Nanobody substitutions against a LuxR-type helix-turn-helix domain

The chemical problem at this site is that nonpolar side chains lie among charged groups and exposed backbone, on a surface built from both helices and loops. A binder has to cover the greasy parts while compensating any polar group that it cuts off from water. The target is an HTH luxR-type domain-containing protein from Burkholderiaceae, possibly a single domain of the full protein, and the binder is a nanobody of 124 residues.

Target sequence: MADRLTPRERDVLSLIADGLACKAIAARLCISEQTVRKHRRRLLGKTGAPNAAALCTLAIRQADTAPKPFLPSIHLPRRPASPHEN

Starting nanobody: QVQLQESGGGLVQAGGSLRLSCAASGRTSSIKAMGWFRQAPGKEREFVAAIYFLTDRTYDADSVKGRFAISRDNAKNTVYLQMNSLKPEDTAVYYCAAKLDILISHGPEYYDYWGQGTQVTVSS

Backbone model:
């Protein structure tokens, strides 16, 4: 899996598995929402997922059952670091 | 670990049919796809067919398209290869394989676990 995904595709897939929507992913990666959707479109092709909801299901299943968890290209917290109280 | 056990191979006349089965056991929840490869003497192992579990998408090699069909029984972690209109060139050892990632890829290098193989011999 890792060798056939670009670093950004790995990041996007991992954050999808953590439950983030495209806007939140864009904020985390400091890229545009349009760029996140481009990466997601490529992930749809690489996985055969027919839509974004199916891709999310695949990403969660991969993360939950993989012998090795997804490894994003940069370390990200499981939820956004925020100055406000959770 | 995942263990794969094939069955259903044998000798069949050209034009006949066989159904291969592959049962997975062990850590089966990690499996994202299962497929079949074959290897004739002196040849490299080649992709035959695969099924991806969550999408139910199937893929087959051009050489078997329309003649072979892969399917699965989710309750038993078992996949099947229905082989119809068999030809002598289908003679090979058939291997079941399991893949742990969700990416579509057909090369044997992308499969993580393998069965021992079952012989299929098609006589003219």
């Amino acid at each position: 899996m890792a060798d056939r995904l670009t670093p950004r595709e790995r990041d996007v897939l991992s954050l999808i598995a953590d439950g983030l929507a495209c806007k939140a992913i864009a904020a985390r990666l400091c890229i545009s929402e349009q760029t996140v959707r481009k990466h997601r479109r490529r992930l749809l092709g690489k996985t055969g997922a027919p839509n974004a909801a199916a891709l999310c299901t695949l990403a969660i299943r991969q993360a939950d059952t993989a012998p090795k968890p997804f490894l994003p290209s940069i370390h990200l917290p499981r939820r956004p670091a925020s100055p406000h109280e959770n | 670990q995942v263990q794969l056990q094939e069955s259903g191979g044998g000798l069949v006349q050209a034009g006949g049919s066989l159904r291969l089965s592959c049962a997975a056991s062990g850590r089966t929840s990690s499996i994202k796809a299962m497929g079949w490869f074959r290897q004739a003497p002196g040849k490299e192992r080649e992709f035959v067919a695969a099924i991806y579990f969550l999408t139910d998408r199937t893929y087959d090699a051009d050489s078997v398209k329309g003649r072979f069909a892969i399917s699965r029984d989710n309750a038993k972690n078992t996949v099947y290869l229905q082989m119809n209109s068999l030809k002598p060139e289908d003679t090979a050892v058939y291997y079941c394989a399991a893949k742990l990632d969700i990416l579509i890829s057909h090369g044997p290098e992308y499969y993580d676990y393998w069965g021992q193989g079952t012989q299929v011999t098609v006589s003219s």

All structures and binding outcomes here are computational predictions, and none is measured. Residues are numbered sequentially along each chain, without an antibody numbering scheme.

In the starting model, the nanobody's CDR1 lies against target R61 and T65, and its CDR2 meets target G48, L58 and R61. CDR3 reaches from target R4 and L5 across K46 and T47 to L58 and Q62. Each trial makes one or more substitutions in the incumbent, the best design so far, and is judged against it.

Trial 1. L103Y with I104E is strongly disfavored by the calculation. In the incumbent's CDR3, L103 rests against target R4, L5 and K46, while I104 touches target T47 and forms a backbone-to-backbone hydrogen bond with K46. The variant cannot be placed reliably, so its contacts are unknown. A bulky phenol and a carboxylate may be poor replacements for two aliphatic side chains, but their effects cannot be separated.

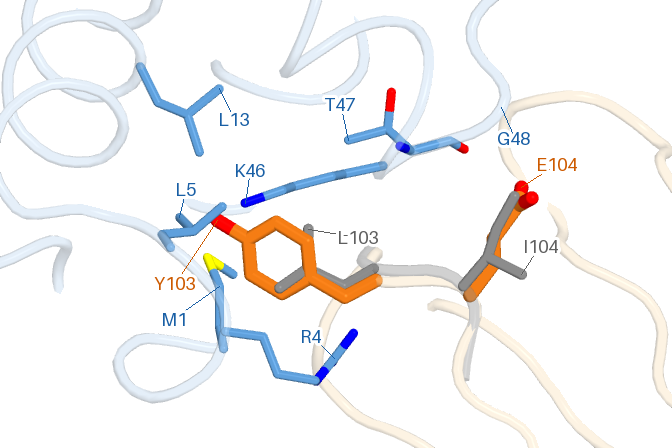
L103Y and I104E laid onto the earlier pose near target R4, L5, K46 and T47, with old side chains gray, new ones orange and target residues blue. In every panel, a dashed line is a polar contact in that particular model; the text goes by what most predictions agree on, which may be fewer bonds.

Trial 2. The calculation strongly disfavors S29G combined with D101R. Binder S29, in CDR1, hydrogen bonds to target R61 through its backbone, and D101, in CDR3, forms a salt bridge with target R4. No dependable binding mode emerges for the variant. Glycine could keep a backbone bond, whereas arginine puts a positive charge opposite another. That makes the charge reversal the likelier cause, although the pair does not prove it.

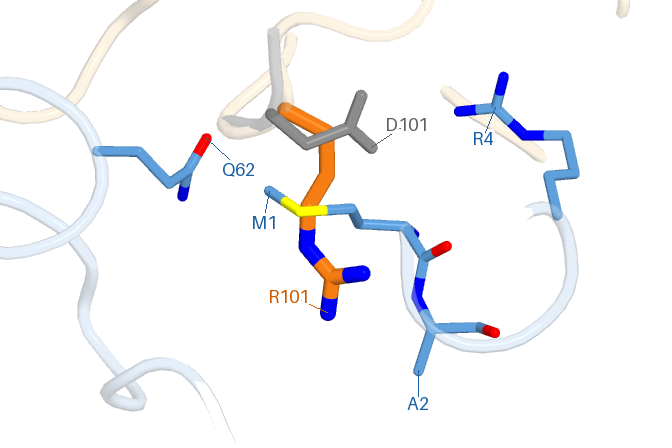
D101R overlaid on the earlier pose, with target M1, A2, R4 and Q62.

Trial 3. S29L together with L103E is also heavily disfavored, and the model does not settle on a trustworthy complex. Leucine adds bulk where binder S29 meets target R61. Glutamate at 103 might seem a match for target R4 and K46, but the original leucine also touches L5 and probably uses the hydrocarbon stems of those basic residues. Either substitution could be responsible.

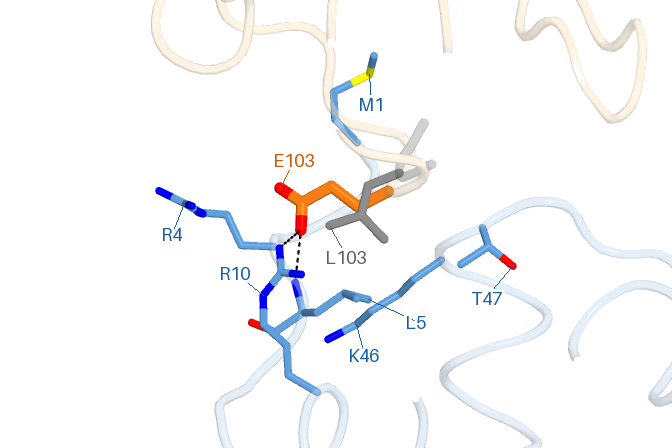
L103E with target R4, L5, R10, K46 and T47.

Trial 4. D101N alone is strongly disfavored. Asparagine is nearly the same size as aspartate but is neutral, so it cannot make the salt bridge to target R4. The predicted placement becomes unreliable after this small change, which suggests that the charge at binder position 101 helps anchor CDR3.

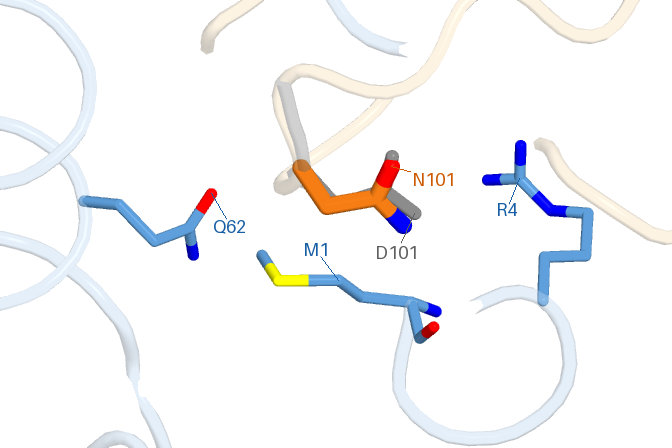
D101N laid onto the earlier pose beside target M1, R4 and Q62.

Trial 5. Pairing K32Y with S105R is sharply disfavored by the calculation. Binder K32, in CDR1, lies along target R61 and hydrogen bonds to T65, while S105, in CDR3, hydrogen bonds to target R4. The variant yields no credible arrangement to inspect. Arginine at 105 could be repelled by R4, and tyrosine might fit poorly at 32, but this trial cannot distinguish the two.

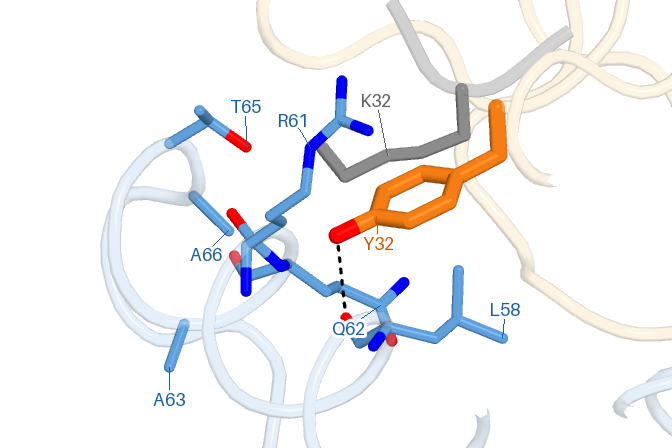
K32Y with target L58, R61, Q62 and T65.

Trial 6. D101E is strongly disfavored, even though it keeps the negative charge. Glutamate carries its carboxylate one methylene farther out than the aspartate that pairs with target R4, and the binder's position again becomes uncertain. Taken with D101N, this suggests that the salt bridge depends on both charge and reach.

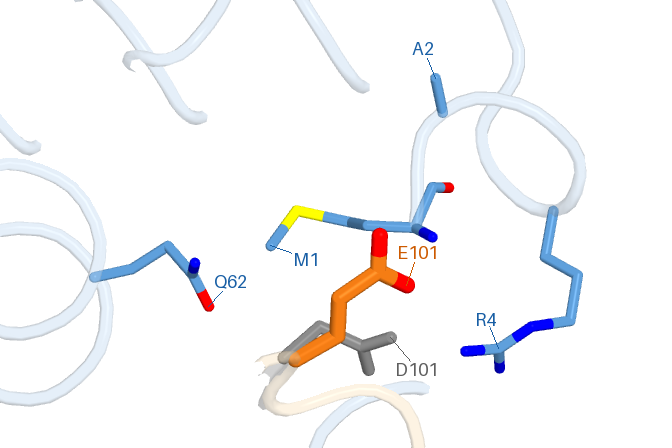
D101E superimposed on the earlier pose, near target M1, A2, R4 and Q62.

Trial 7. The calculation favors L54I. This CDR2 residue sits against L58 and R61 on a target helix, both before and after the substitution. Isoleucine branches closer to the backbone and may fit the surface better or steady the loop, but the unchanged contacts do not explain the gain. L54I is carried forward in the new incumbent.

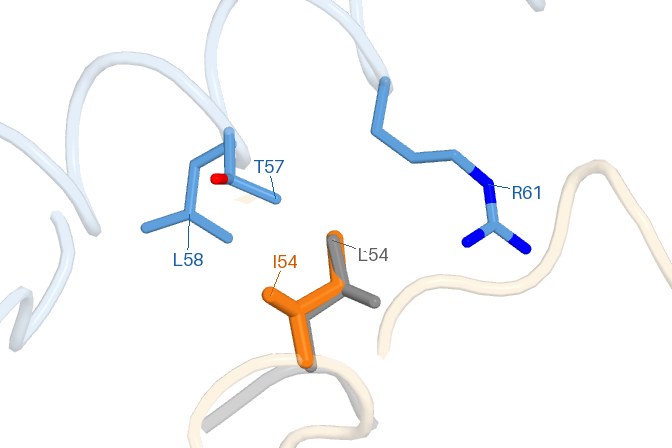
L54I beside target T57, L58 and R61.

Trial 8. S105D is neither favored nor disfavored. The serine's hydrogen bond to target R4 becomes a salt bridge, and the aspartate also nestles against that arginine. Meanwhile, binder I104 loses a contact with target G48. That loss, or the cost of stripping water from a carboxylate, may cancel the benefit of the ion pair. The incumbent keeps S105.

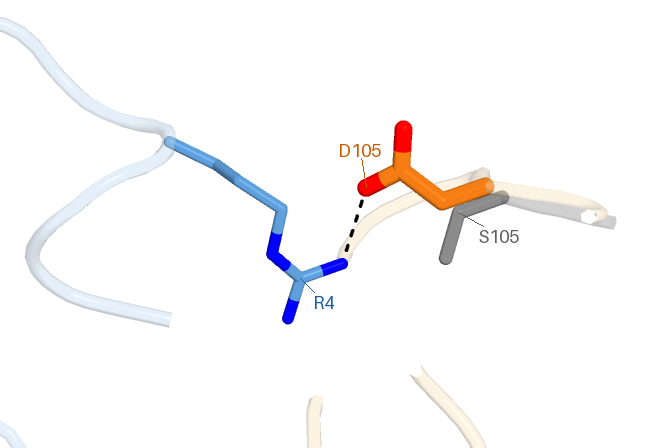
S105D and target R4.

Trial 9. S105Y is heavily disfavored by the calculation. In place of the serine's hydrogen bond to target R4, the tyrosine bonds to the backbone of D3 and lies against D3, R4 and K46. Binder D101 and L103 both lose touch with target M1, while binder K99 moves away from the like charge of R4. The ring may disturb how CDR3 sits, at a cost that its added contacts do not repay.

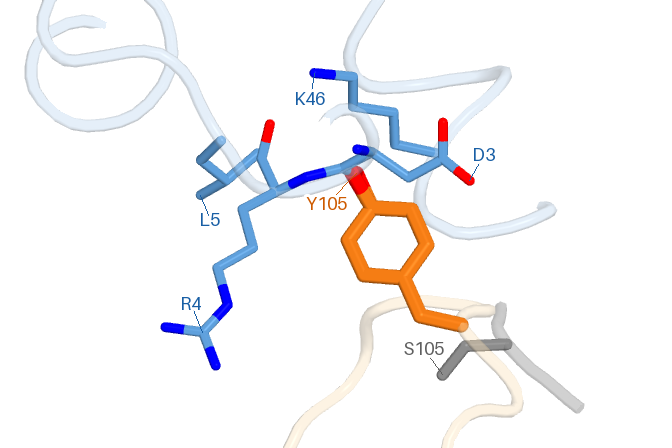
S105Y among target D3, R4, L5 and K46.

Trial 10. S105R, now on its own, is strongly disfavored and leaves the complex without a reliable geometry. A small hydrogen-bonding partner of target R4 is replaced by a long side chain with the same charge as R4, so repulsion and crowding are both plausible. This substitution could have been enough to produce the outcome of trial 5, which leaves the effect of K32Y unresolved.

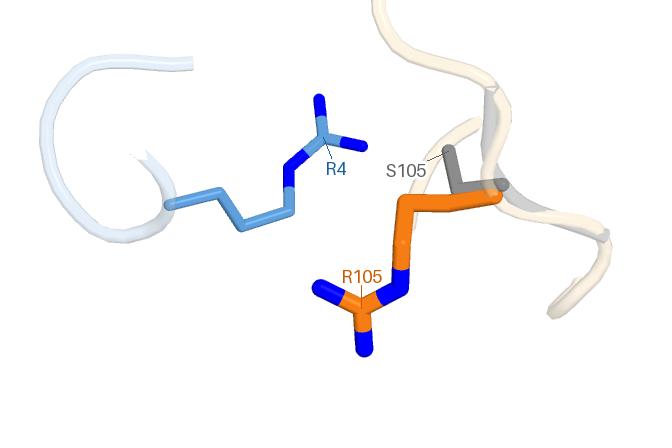
S105R laid onto the earlier pose next to target R4.

Trial 11. K32E combined with S105D is favored by the calculation. Binder E32 stays against target R61 and forms a salt bridge with it, giving up the lysine's hydrogen bond to T65. D105 pairs with target R4 as in trial 8. The binder shifts, losing the contacts of D101 and L103 with target M1 and of I104 with G48. Since S105D alone makes no clear difference on the same incumbent, the gain probably comes from exchanging a like charge for an opposite one beside R61. K32E is not tested alone, however, and may depend on its partner. Both substitutions join L54I in the incumbent.

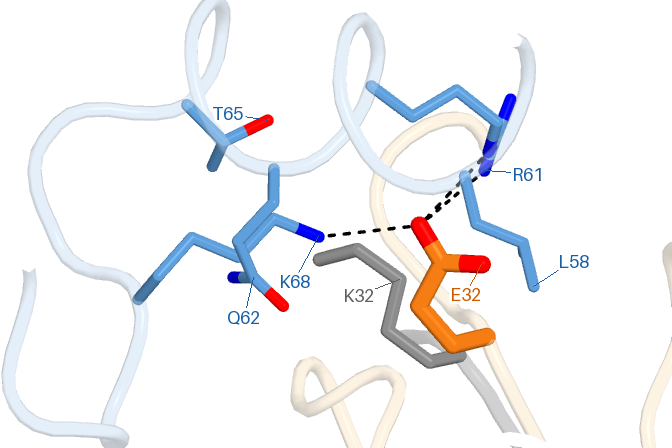
K32E with target L58, R61, Q62, T65 and K68.

Trial 12. The calculation disfavors D105E. Aspartate lies against target R4 and forms a salt bridge, whereas the longer glutamate only grazes it. Binder K99 is no longer close to R4, but any relief from repulsion appears insufficient. As at position 101, the shorter acid seems to put its charge in the more useful place, and D105 stays.

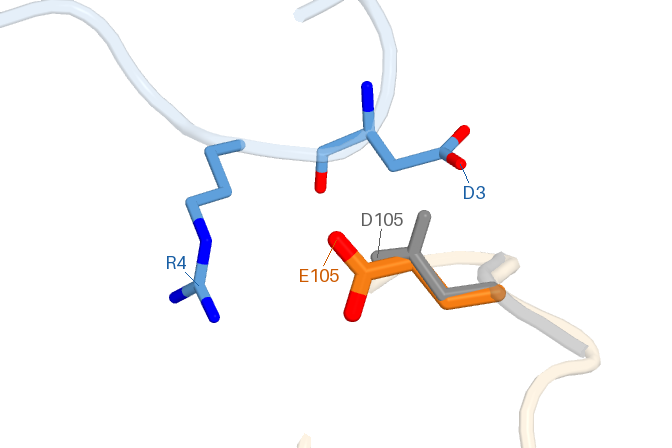
D105E near target D3 and R4.

Trial 13. L100E with I104F is strongly disfavored. Binder position 100 only brushes target Q62, whether it is leucine or glutamate. F104 keeps the backbone bond to target K46 and the contact with T47, and also reaches G48. The binder moves, bringing its I54 against target T57, its T55 against target P50 and its K99 away from target R4. Binder I102 loses its backbone hydrogen bond to Q62, which may outweigh the new contacts. Neither substitution can be singled out.

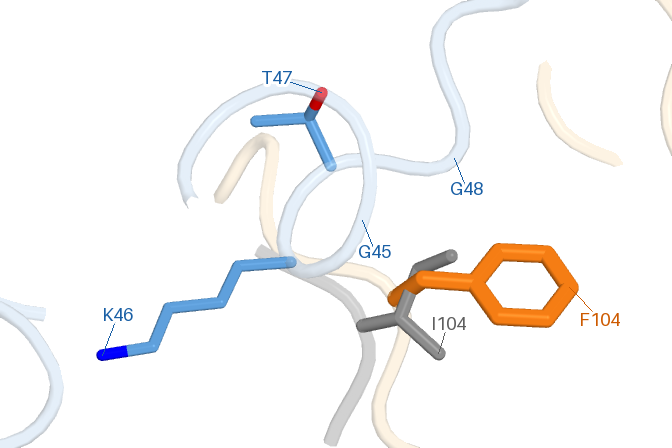
I104F with target G45, K46, T47 and G48.

Trial 14. I102V is disfavored by the calculation. In the incumbent, this CDR3 isoleucine fits among target L13, T47, L58 and Q62, and its backbone hydrogen bonds to Q62. Valine keeps that bond and the contacts with L58 and Q62, but falls short of L13 and T47. Removing one carbon appears to leave the hollow underfilled.

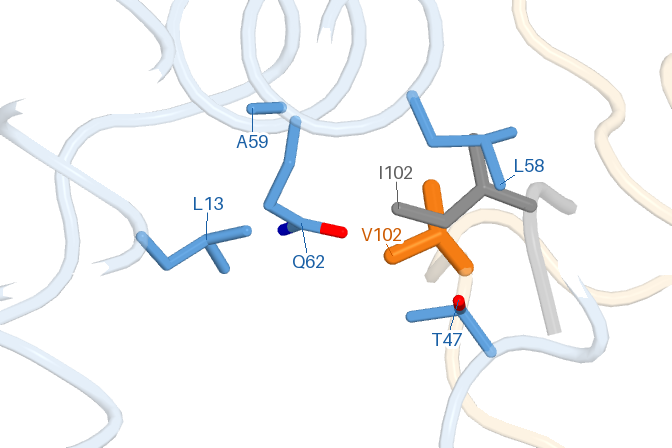
I102V among target L13, T47, L58, A59 and Q62.

Trial 15. I102Y is heavily disfavored. The tyrosine touches target T47, L58 and Q62 and makes a hydrogen bond to the backbone of L58, but it loses the L13 contact and the backbone bond to Q62. Elsewhere, binder I104 gains contact with target K46, while binder S29 loses its bond to R61. The ring probably cannot sit as the isoleucine does, and the disturbance seems to extend to CDR1.

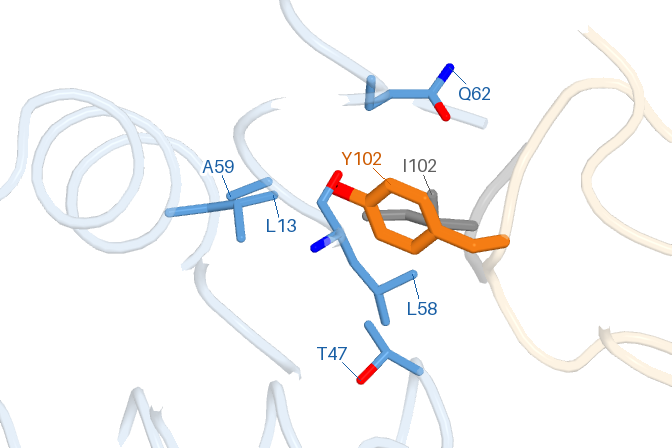
I102Y with target L13, T47, L58, A59 and Q62.

Trial 16. The calculation disfavors R57H. At this CDR2 position, both arginine and histidine rest against target G48 and hydrogen bond to its backbone, although the binder's overall placement shifts. The shorter, stiffer histidine may have to pull the nanobody over to keep that bond. The contacts themselves offer no clear explanation.

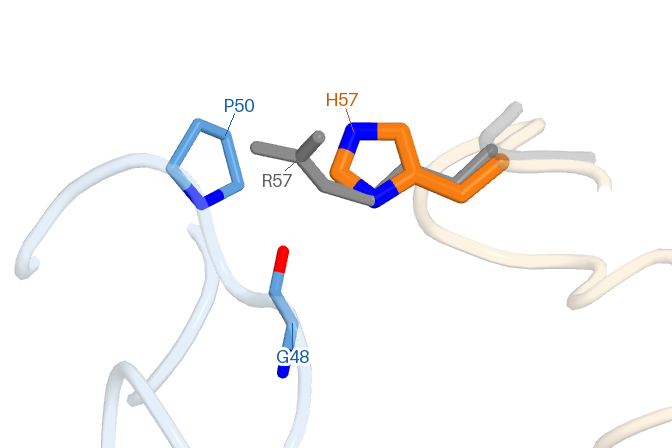
R57H beside target G48 and P50.

Trial 17. S30K with I102L is strongly disfavored. In CDR1, binder S30 skims target R61 and T65, whereas the lysine makes fuller contact with T65. L102 still touches target T47, L58 and Q62, but loses L13 and the backbone bond to Q62, as tyrosine does. The different branching may spoil the fit, though an added positive charge near R61 could also contribute, and the two are not separated.

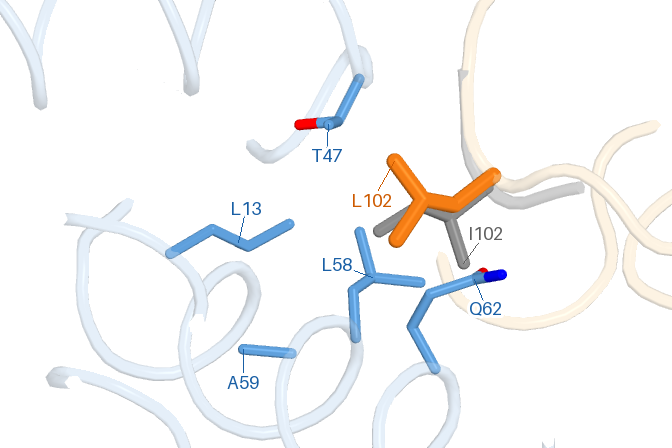
I102L among target L13, T47, L58, A59 and Q62.

The best design overall is the incumbent from trial 11, carrying K32E, L54I and S105D. The calculation favors it by a wide margin over the starting nanobody, and its predicted interface is moderately confident.

Final nanobody: QVQLQESGGGLVQAGGSLRLSCAASGRTSSIEAMGWFRQAPGKEREFVAAIYFITDRTYDADSVKGRFAISRDNAKNTVYLQMNSLKPEDTAVYYCAAKLDILIDHGPEYYDYWGQGTQVTVSS

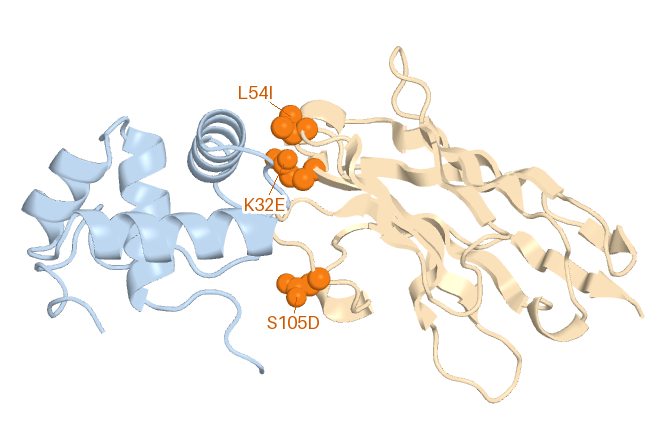
The whole final complex, with the target pale blue, the binder pale orange and the substituted side chains at 32, 54 and 105 as orange spheres.

For this target, the predictions favor a closely fitted aliphatic center flanked by acids that meet its arginines. Binder position 102 does best with isoleucine, which reaches target L13 and T47 while keeping a backbone bond to Q62. Isoleucine is also preferred to leucine at 54, against target L58 and R61. Binder L103 and I104 cover the surface around target L5, K46 and T47, although the evidence for keeping them comes only from paired substitutions. Arginine is preferred to histidine at 57, beside target G48.

Target R4 is best served by aspartate at binder position 101 and a short polar side chain at 105, where aspartate and serine perform alike in direct comparison. Glutamate at 32, tested alongside D105, suits target R61. The predictions argue against neutralizing D101, lengthening either aspartate, adding positive charge opposite R4, shrinking the side chain at 102, or placing tyrosine at 102 or 105. Extra contacts are not enough to earn a better prediction, particularly when they come at the expense of the backbone bond to target Q62.